# Side-chain swaps in a minibinder against the Act acyl carrier protein

The Act minimal PKS acyl carrier protein from Actinomycetes presents a site where exposed leucine, alanine and valine side chains lie among acidic residues and a serine. A binder has to cover the nonpolar surface while leaving the neighbouring polar groups either paired or in water.

Target sequence: MRLTQADLVRAIRAAAGDSELADLDGDILELRFDELGYDSLALLEVAATLRRTHGITVPEDAVVELGTPAELLRFVNEGVR

Starting design, a helical minibinder of 78 residues: SMTILERIERLERKVDAAPRDAEAYQRFRRRVRKRKELFLRYLERNGGEVPEKIRRKLAREIDQAPRAFVRLRRELDQ

Predicted structure:
Amino acid sequence: MRLTQADLVRAIRAAAGDSELADLDGDILELRFDELGYDSLALLEVAATLRRTHGITVPEDAVVELGTPAELLRFVNEGVR
Amino acid sequence: SMTILERIERLERKVDAAPRDAEAYQRFRRRVRKRKELFLRYLERNGGEVPEKIRRKLAREIDQAPRAFVRLRRELDQ
């Protein structure tokens, strides 16, 4: 399975809502989650959302250490192998 | 030592005691309330448990929240 940027953006919106600091539909892959306004609680809810909607398990102690959307996509897409 | 919920509720009380003013304050208040909602959901999913590594990270982020509010207010006061 491969998670896309669009899939991730939908999960972020469902879990924590839109960013007040950046447009999630823009060029956000290399922005840090904290620059987008998302803290560890938001990331924990994103992980729960990805499990619910895509069957993907991201360990909690890993998800809170992922700094950018690009890192999260890479973790999920490479870790699924 | 304070629990994560006690830290969030302390932050909530600080925000509720501040003067009701511009949109920056209301946005920060919504962020604090959202943080509480997400934490309660996390507790429910996790059977009331918060692993130590997660607890430390949450505590740090909650304790840093007042600085984030000062920055937001400055940005919106333009």
């Amino acid at each position: 399975m491969r998670l896309t940027q669009a899939d991730l953006v939908r999960a972020i919106r469902a879990a924590a809502g839109d960013s007040e600091l950046a447009d999630l539909d823009g060029d956000i892959l290399e922005l840090r989650f904290d620059e987008l306004g998302y803290d560890s609680l938001a990331l924990l809810e994103v992980a729960a959302t990805l499990r619910r909607t895509h069957g993907i398990t991201v360990p909690e102690d890993a998800v809170v250490e992922l700094g950018t959307p690009a890192e999260l996509l890479r973790f999920v897409n490479e870790g699924v192998r | 030592s304070m629990t994560i919920l006690e830290r969030i509720e302390r932050l909530e009380r600080k925000v509720d005691a501040a003067p009701r003013d511009a949109e920056a304050y209301q946005r920060f208040r919504r962020r604090v309330r959202k943080r509480k909602e997400l934490f309660l959901r996390y507790l429910e999913r996790n059977g009331g448990e918060v692993p130590e590594k997660i607890r430390r990270k949450l505590a740090r982020e909650i304790d840093q929240a007042p600085r984030a509010f000062v920055r937001l207010r400055r940005e919106l006061d333009q």

All structures and outcomes described here are computed predictions, plausible but untested by experiment. Each variant was made from the running best and compared with it. Target residues are always identified as such, and all others belong to the binder.

## 1. R7->M, E12->Q and R20->N

The variant carrying R7->M, E12->Q and R20->N showed better predicted binding and became the running best. Positions 7 and 12 lay in helix 1 and position 20 in a loop. Each swap replaced a charged side chain with a neutral one, but none of these residues touched the target steadily before or after, so the contacts did not explain the gain.

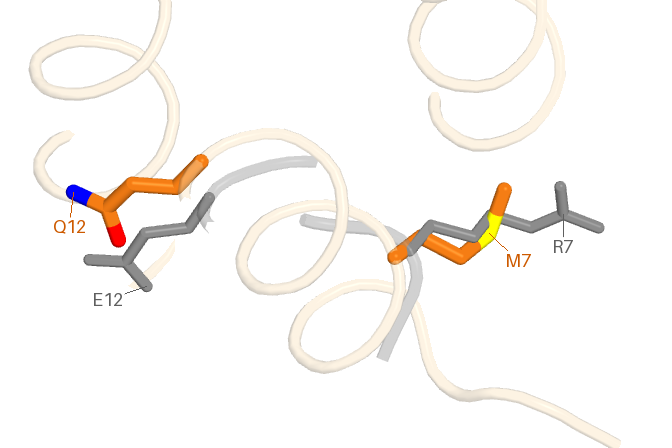
R7->M and E12->Q, with old side chains gray and new ones orange; target residues, blue in other close-ups, are too distant to be drawn. Here and below, any dashes link polar atoms that lie close in one sampled model; the discussion ignores those that don't recur across predictions.

## 2. L38->I, N46->H and I54->H

For the variant with L38->I, N46->H and I54->H, predicted affinity declined sharply. In helix 2, I38 kept target L41 and E45 but exchanged target A42 for A16, while H46 hydrogen-bonded to target E60. In helix 3, H54 gave up target L44 and V64 and bonded to target D61. Y42 also lost its hold on target E60. These losses may have outweighed the new polar contacts, although no single swap could be blamed.

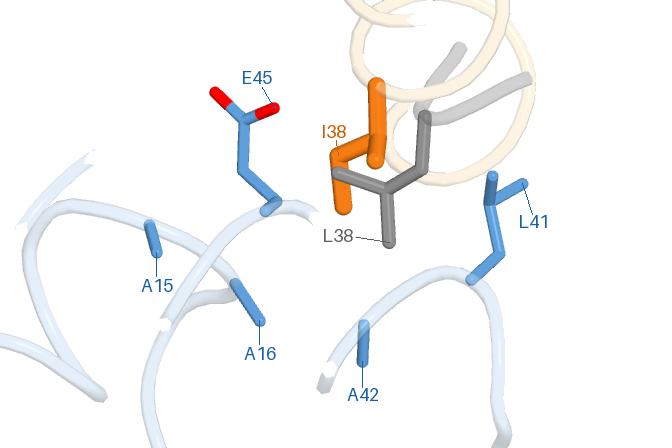
L38->I beside target A15, A16, L41, A42 and E45.

## 3. R30->K, F39->Y and R45->M

After R30->K, F39->Y and R45->M, all in helix 2, the binder was predicted to hold the target more loosely than the running best did. K30 only grazed target E20, where arginine had formed a salt bridge. M45 still lay against target A48 but could not pair with target E45. Because Y39 preserved the contact with target L41, the lost salt bridges were the likelier cause.

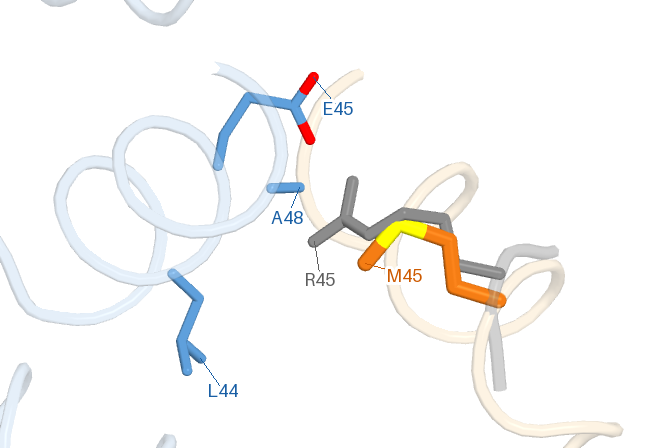
R45->M beside target L44, E45 and A48.

## 4. R35->Y, L38->V and E61->N

The R35->Y, L38->V and E61->N variant showed much poorer predicted binding. In helix 2, R35 had paired with target D39, and L38 had covered target L41, A42 and E45. In helix 3, E61 had hydrogen-bonded to target S40. The variant could not be placed reliably on the target, so its contacts were unknown. Removing the positive charge and shortening the other side chains plausibly weakened adjoining parts of the interface together.

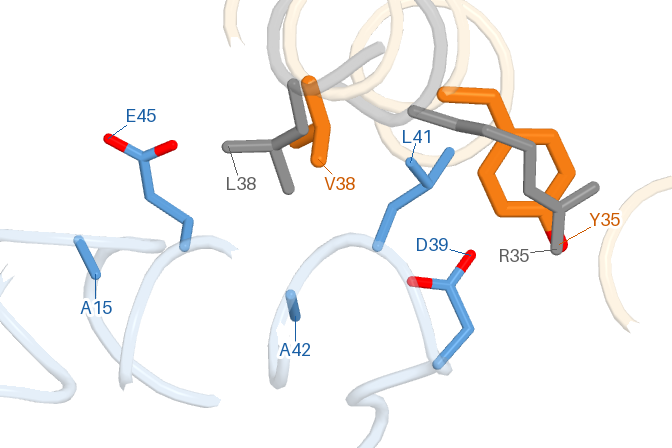
L38->V and R35->Y laid onto the earlier design's pose, with target A15, D39, L41, A42 and E45.

## 5. E61->Y

For the E61->Y variant, computed affinity fell steeply. E61 had sat near the like charge of target D39 while hydrogen-bonding to both the backbone and the side chain of target S40. Tyrosine removed that repulsion and bonded to target D39, but it abandoned the serine. A carboxylate can accept hydrogen bonds from an amide and a hydroxyl at once, which appeared to be worth much more than relief from the nearby charge.

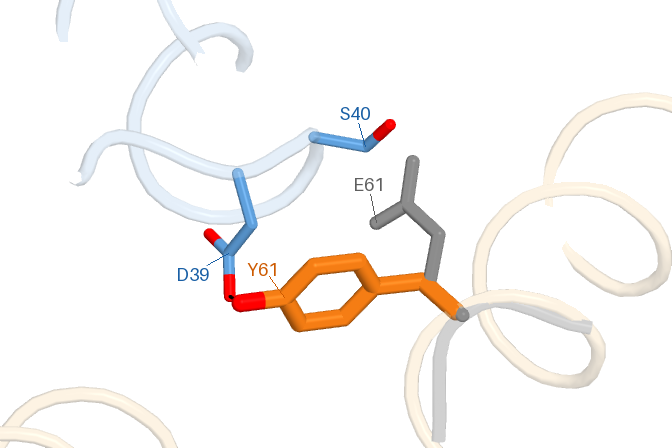
E61->Y beside target D39 and S40.

## 6. I54->V

After I54->V, the binder was expected to grip the target more loosely than the running best. Isoleucine had reached target L44, E60 and V64, whereas valine, one carbon smaller, reached only the glutamate. K57 gained hydrogen bonds to target S40 and the backbone of target V64, but these apparently did not make up for position 54 losing both nonpolar partners.

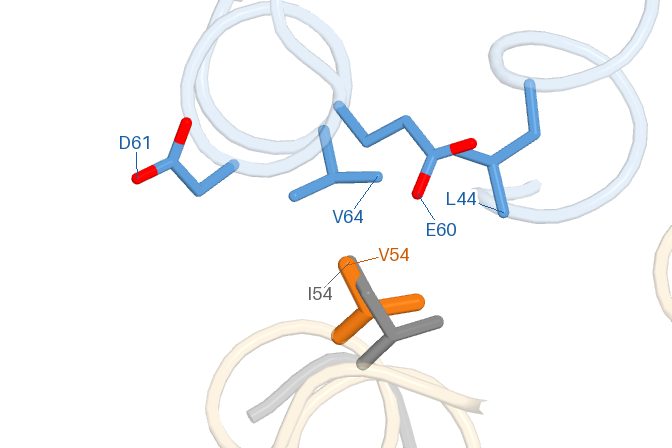
I54->V beside target L44, E60, D61 and V64.

## 7. Y42->R

The Y42->R variant showed far weaker binding in the prediction. From helix 2, tyrosine had rested against target L44 and E60 and hydrogen-bonded to the latter. Arginine formed a salt bridge with target E60 but left the leucine. R45 also lost target A48, and K53 lost target D61. A complementary charge thus seemed a poor substitute for a ring that supplied both nonpolar surface and a hydroxyl.

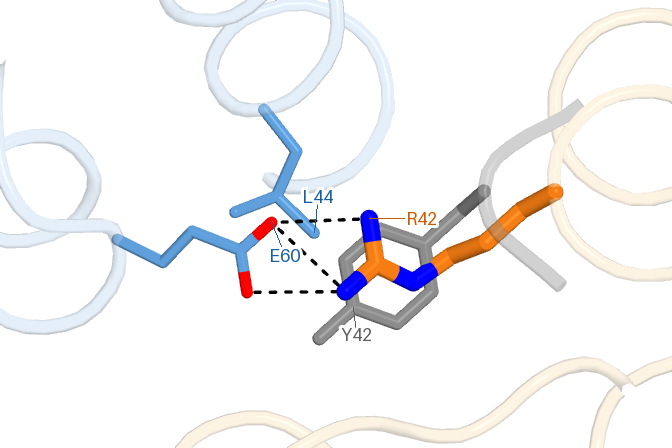
Y42->R beside target L44 and E60.

## 8. K57->L

For the K57->L variant, predicted affinity held roughly steady, and the swap was not kept. In helix 3, leucine retained the lysine's contact with target V64 and added target S40, while I54 lost touch with target E60 and V64. The gain and losses may have cancelled, and the charge at position 57 appeared dispensable.

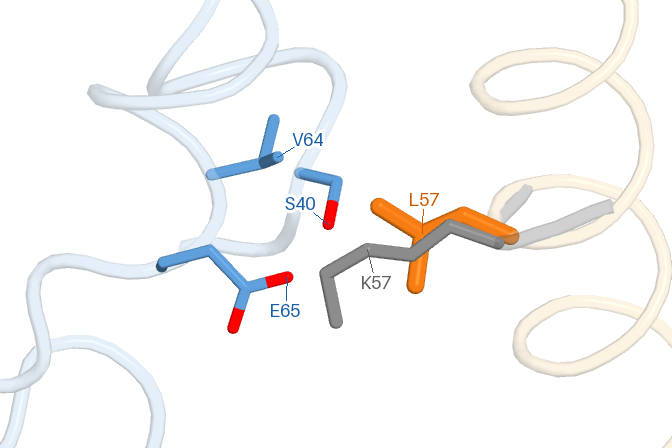
K57->L beside target S40, V64 and E65.

## 9. R35->E and F39->N

After R35->E and F39->N, the modelled binder held the target less tightly than the running best. E35 still touched target L41, but it placed a negative charge beside target D39 where there had been a salt bridge. The small, polar N39 scarcely reached target L41, which the phenyl ring had covered. Either the repulsion or the reduced nonpolar contact could have caused the decline.

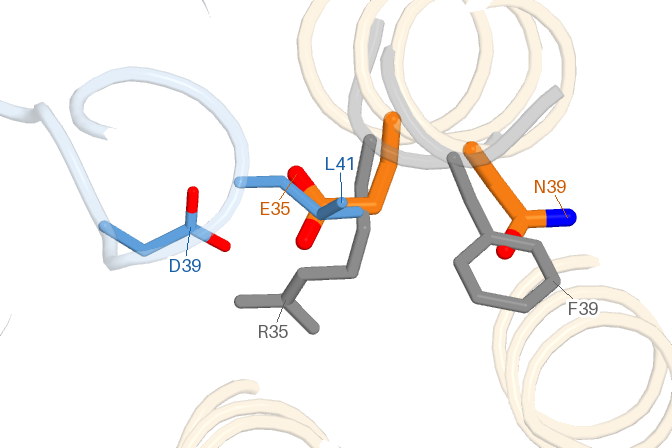
R35->E and F39->N beside target D39 and L41.

## 10. R41->H, R45->G and L58->Q

The R41->H, R45->G and L58->Q variant showed much poorer computed binding. Both helix 2 arginines had formed salt bridges with target E45, and L58 in helix 3 had lain against target S40 and L41. No dependable bound arrangement emerged for the variant. Lost charge pairing, a helix-weakening glycine and a polar amide facing the target's leucine were all possible contributors.

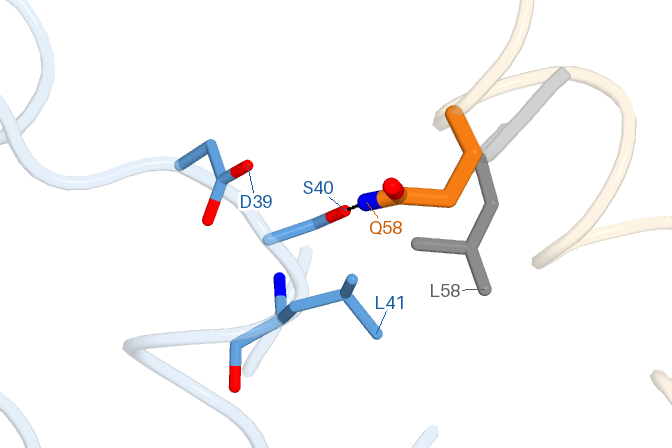
L58->Q beside target D39, S40 and L41.

## 11. A18->Y

For the A18->Y variant, predicted affinity improved, and the swap joined those of variant 1 in the running best. This loop position made no lasting contact with the target as either alanine or tyrosine. The gain belonged to this swap alone, but the contacts offered no reason for it.

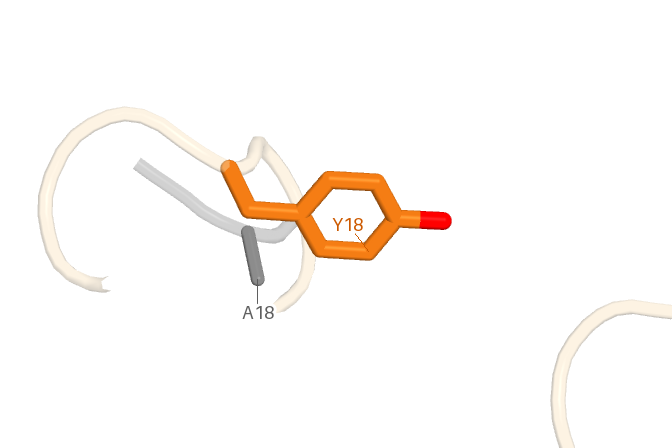
A18->Y, with no target residue near enough to be drawn.

## 12. R35->L, L38->F and K53->E

After R35->L, L38->F and K53->E, the binder was predicted to hold on far more loosely than the running best. The swaps removed the salt bridge to target D39, put a bulky ring where leucine had fitted against target L41, A42 and E45, and made acidic a helix 3 position that had touched target D61. Each was a plausible liability, but the variant's placement was too uncertain to reveal new contacts.

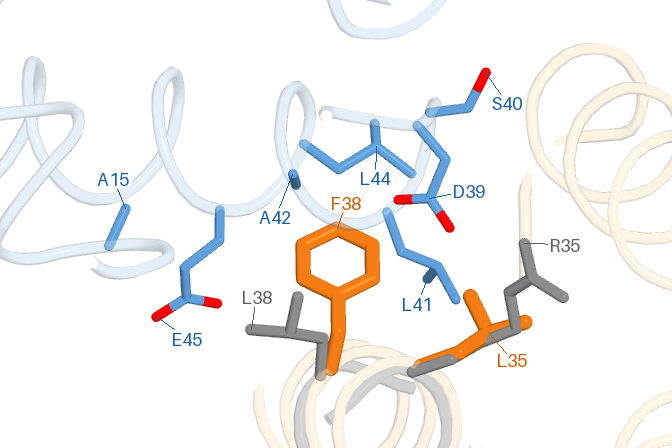
L38->F and R35->L laid onto the earlier design's pose, with nearby target residues including D39, L41, A42 and E45.

## 13. L38->G, K53->I and L58->F

The L38->G, K53->I and L58->F variant showed essentially unchanged predicted binding and was not carried forward. G38 had no steady partner, I53 met target V64 instead of D61, and F58 lay against target D39 and L41. The binder also shifted, bringing I4 and I8 onto target L41 and F28 onto target E20, while R27, R30 and R35 lost contacts. The new nonpolar contacts may have compensated, so the result did not show that L38 was dispensable in the original pose.

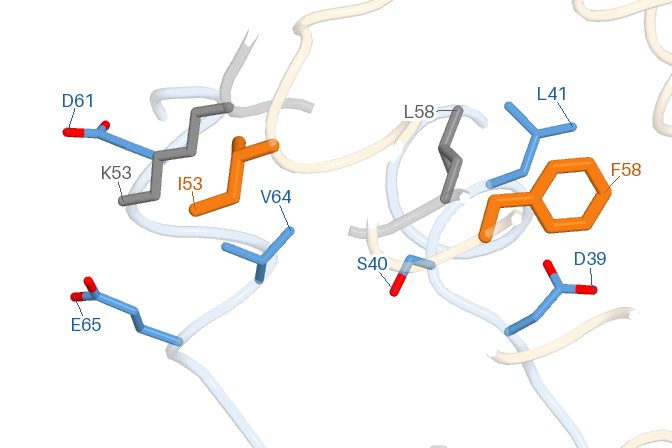
L58->F and K53->I beside target D39, S40, L41, D61, V64 and E65.

## 14. Y42->L and I54->L

For the Y42->L and I54->L variant, modelled affinity dropped greatly. Both leucines touched target L44, and L54 retained target V64, but neither engaged target E60. Elsewhere, R27 and R30 lost target E20, and R41 came near the like charge of target R52. Loss of the tyrosine's ring and hydrogen bond was a likely contributor, in keeping with variant 7, although the swaps were not separated.

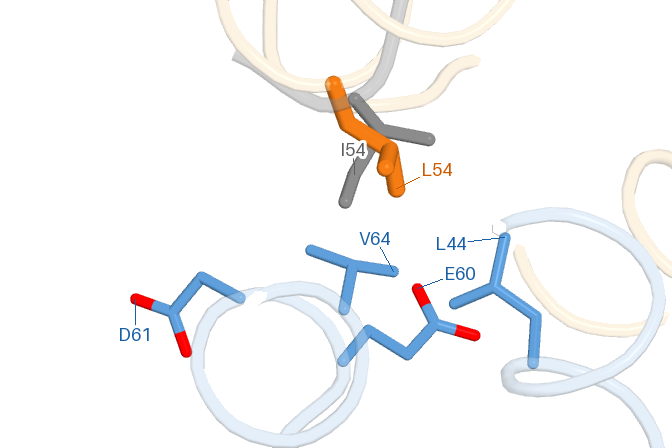
I54->L beside target L44, E60, D61 and V64.

## 15. R45->W and K53->G

After R45->W and K53->G, the predicted hold on the target was much looser than that of the running best. Tryptophan, like methionine earlier, kept target A48 but forfeited the salt bridge to target E45. G53 no longer reached target D61, and R27 lost target E20. The result again suggested a role for positive charge at position 45, though glycine may also have destabilized helix 3.

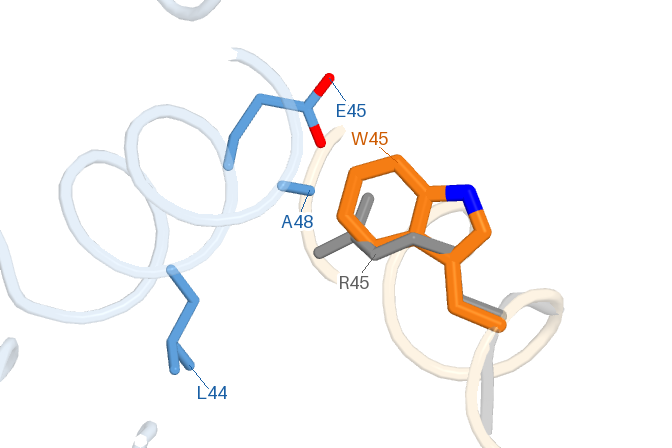
R45->W beside target L44, E45 and A48.

## 16. F39->Y and P66->D

The F39->Y and P66->D variant showed better predicted binding and became the running best. Y39 covered target L41 as phenylalanine had, and position 66 remained without a steady target contact. R35, I54 and L58 lost contact with target L41, L44 and S40, respectively, so the interface did not explain the gain. Replacing a proline may have regularized helix 3, but neither swap was tested alone.

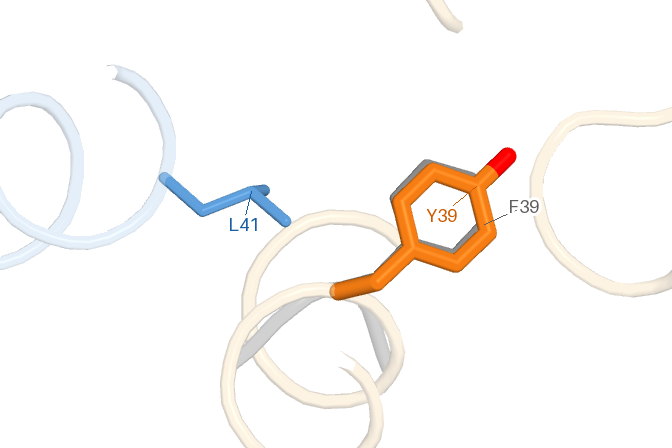
F39->Y beside target L41.

## 17. R31->H, Y42->L and N46->Q

For the variant with R31->H, Y42->L and N46->Q, all in helix 2, predicted affinity declined. Position 31 only brushed the target before and after. L42 kept target L44 but lost target E60, which hydrogen-bonded to Q46 instead. That bond may have softened the loss of the tyrosine, although the other differences from variant 14 prevented a clean comparison.

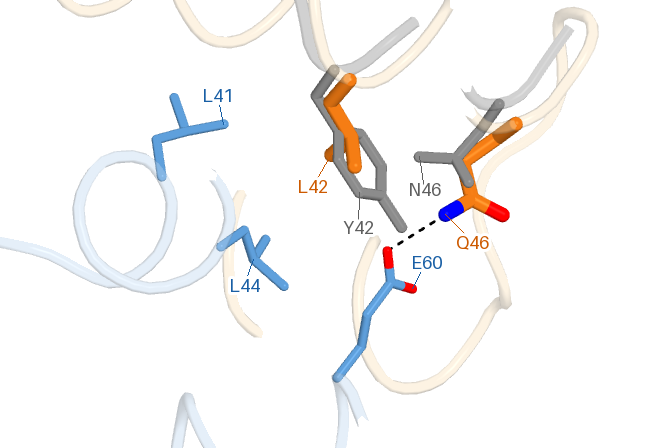
Y42->L and N46->Q beside target L41, L44 and E60.

## 18. L58->H and E61->Q

After L58->H and E61->Q, the binder was expected to hold the target far more loosely than the running best. L58 had contacted target L41 and E61 had bonded to target S40, but the variant gave no trustworthy pose for comparison. Histidine is more polar than leucine, and glutamine resembles glutamate in shape but accepts hydrogen bonds less strongly. The outcome fitted a need for the carboxylate, as in variant 5, without isolating it.

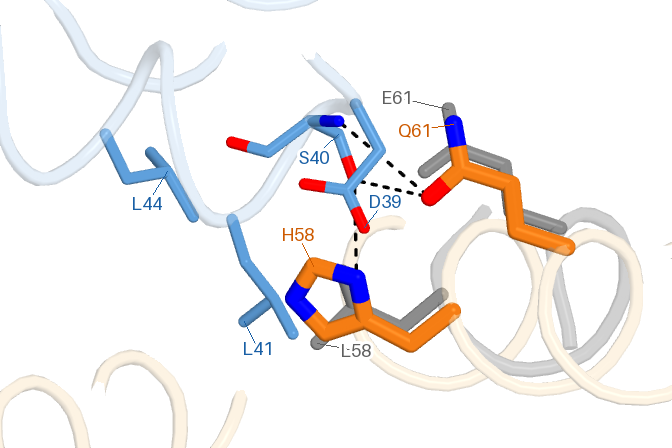
E61->Q and L58->H beside target D39, S40, L41 and L44.

## The final design and what the target favors

The best design overall was variant 16, which carried R7->M, E12->Q, A18->Y, R20->N, F39->Y and P66->D. It was predicted to bind far better than the starting design, and its interface was modelled with confidence. Of the retained swaps, only F39->Y touched the target steadily.

Final sequence: SMTILEMIERLQRKVDAYPNDAEAYQRFRRRVRKRKELYLRYLERNGGEVPEKIRRKLAREIDQADRAFVRLRRELDQ

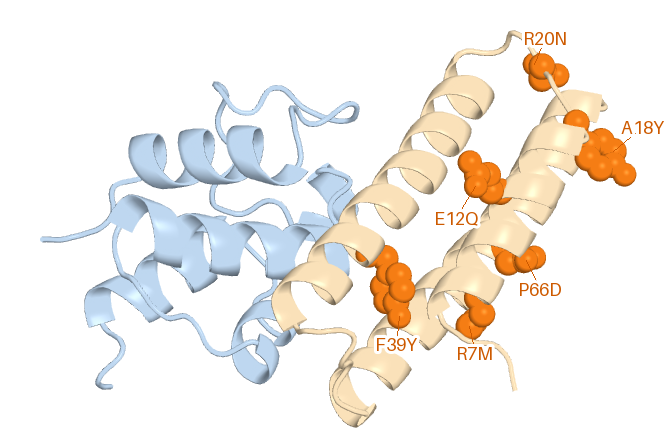
The whole final complex, with the target pale blue, the binder pale orange and side chains that differ from the start as orange spheres.

The predictions favored an interface carried by helices 2 and 3. Single swaps gave the clearest support to glutamate at 61 for hydrogen bonds to target S40, tyrosine at 42 for target L44 and E60, and isoleucine at 54 for reaching the nonpolar surface around target V64. Combined swaps suggested, less directly, leucines at 38 and 58 and an aromatic ring at 39 around target L41. They also pointed to arginines facing the acids, with R30 at target E20, R35 at target D39, and R41 and R45 at target E45.

The predictions disfavored shortening I54, trading the Y42 ring for a salt bridge, and giving up the E61 hydrogen bonds to escape a nearby like charge. Variants that replaced the paired arginines or put asparagine, glutamine or histidine in place of the nonpolar residues facing target L41 also fared poorly. The favored binder kept nonpolar cover and polar pairing together, and its predicted gains came from swaps that left this chemistry in place.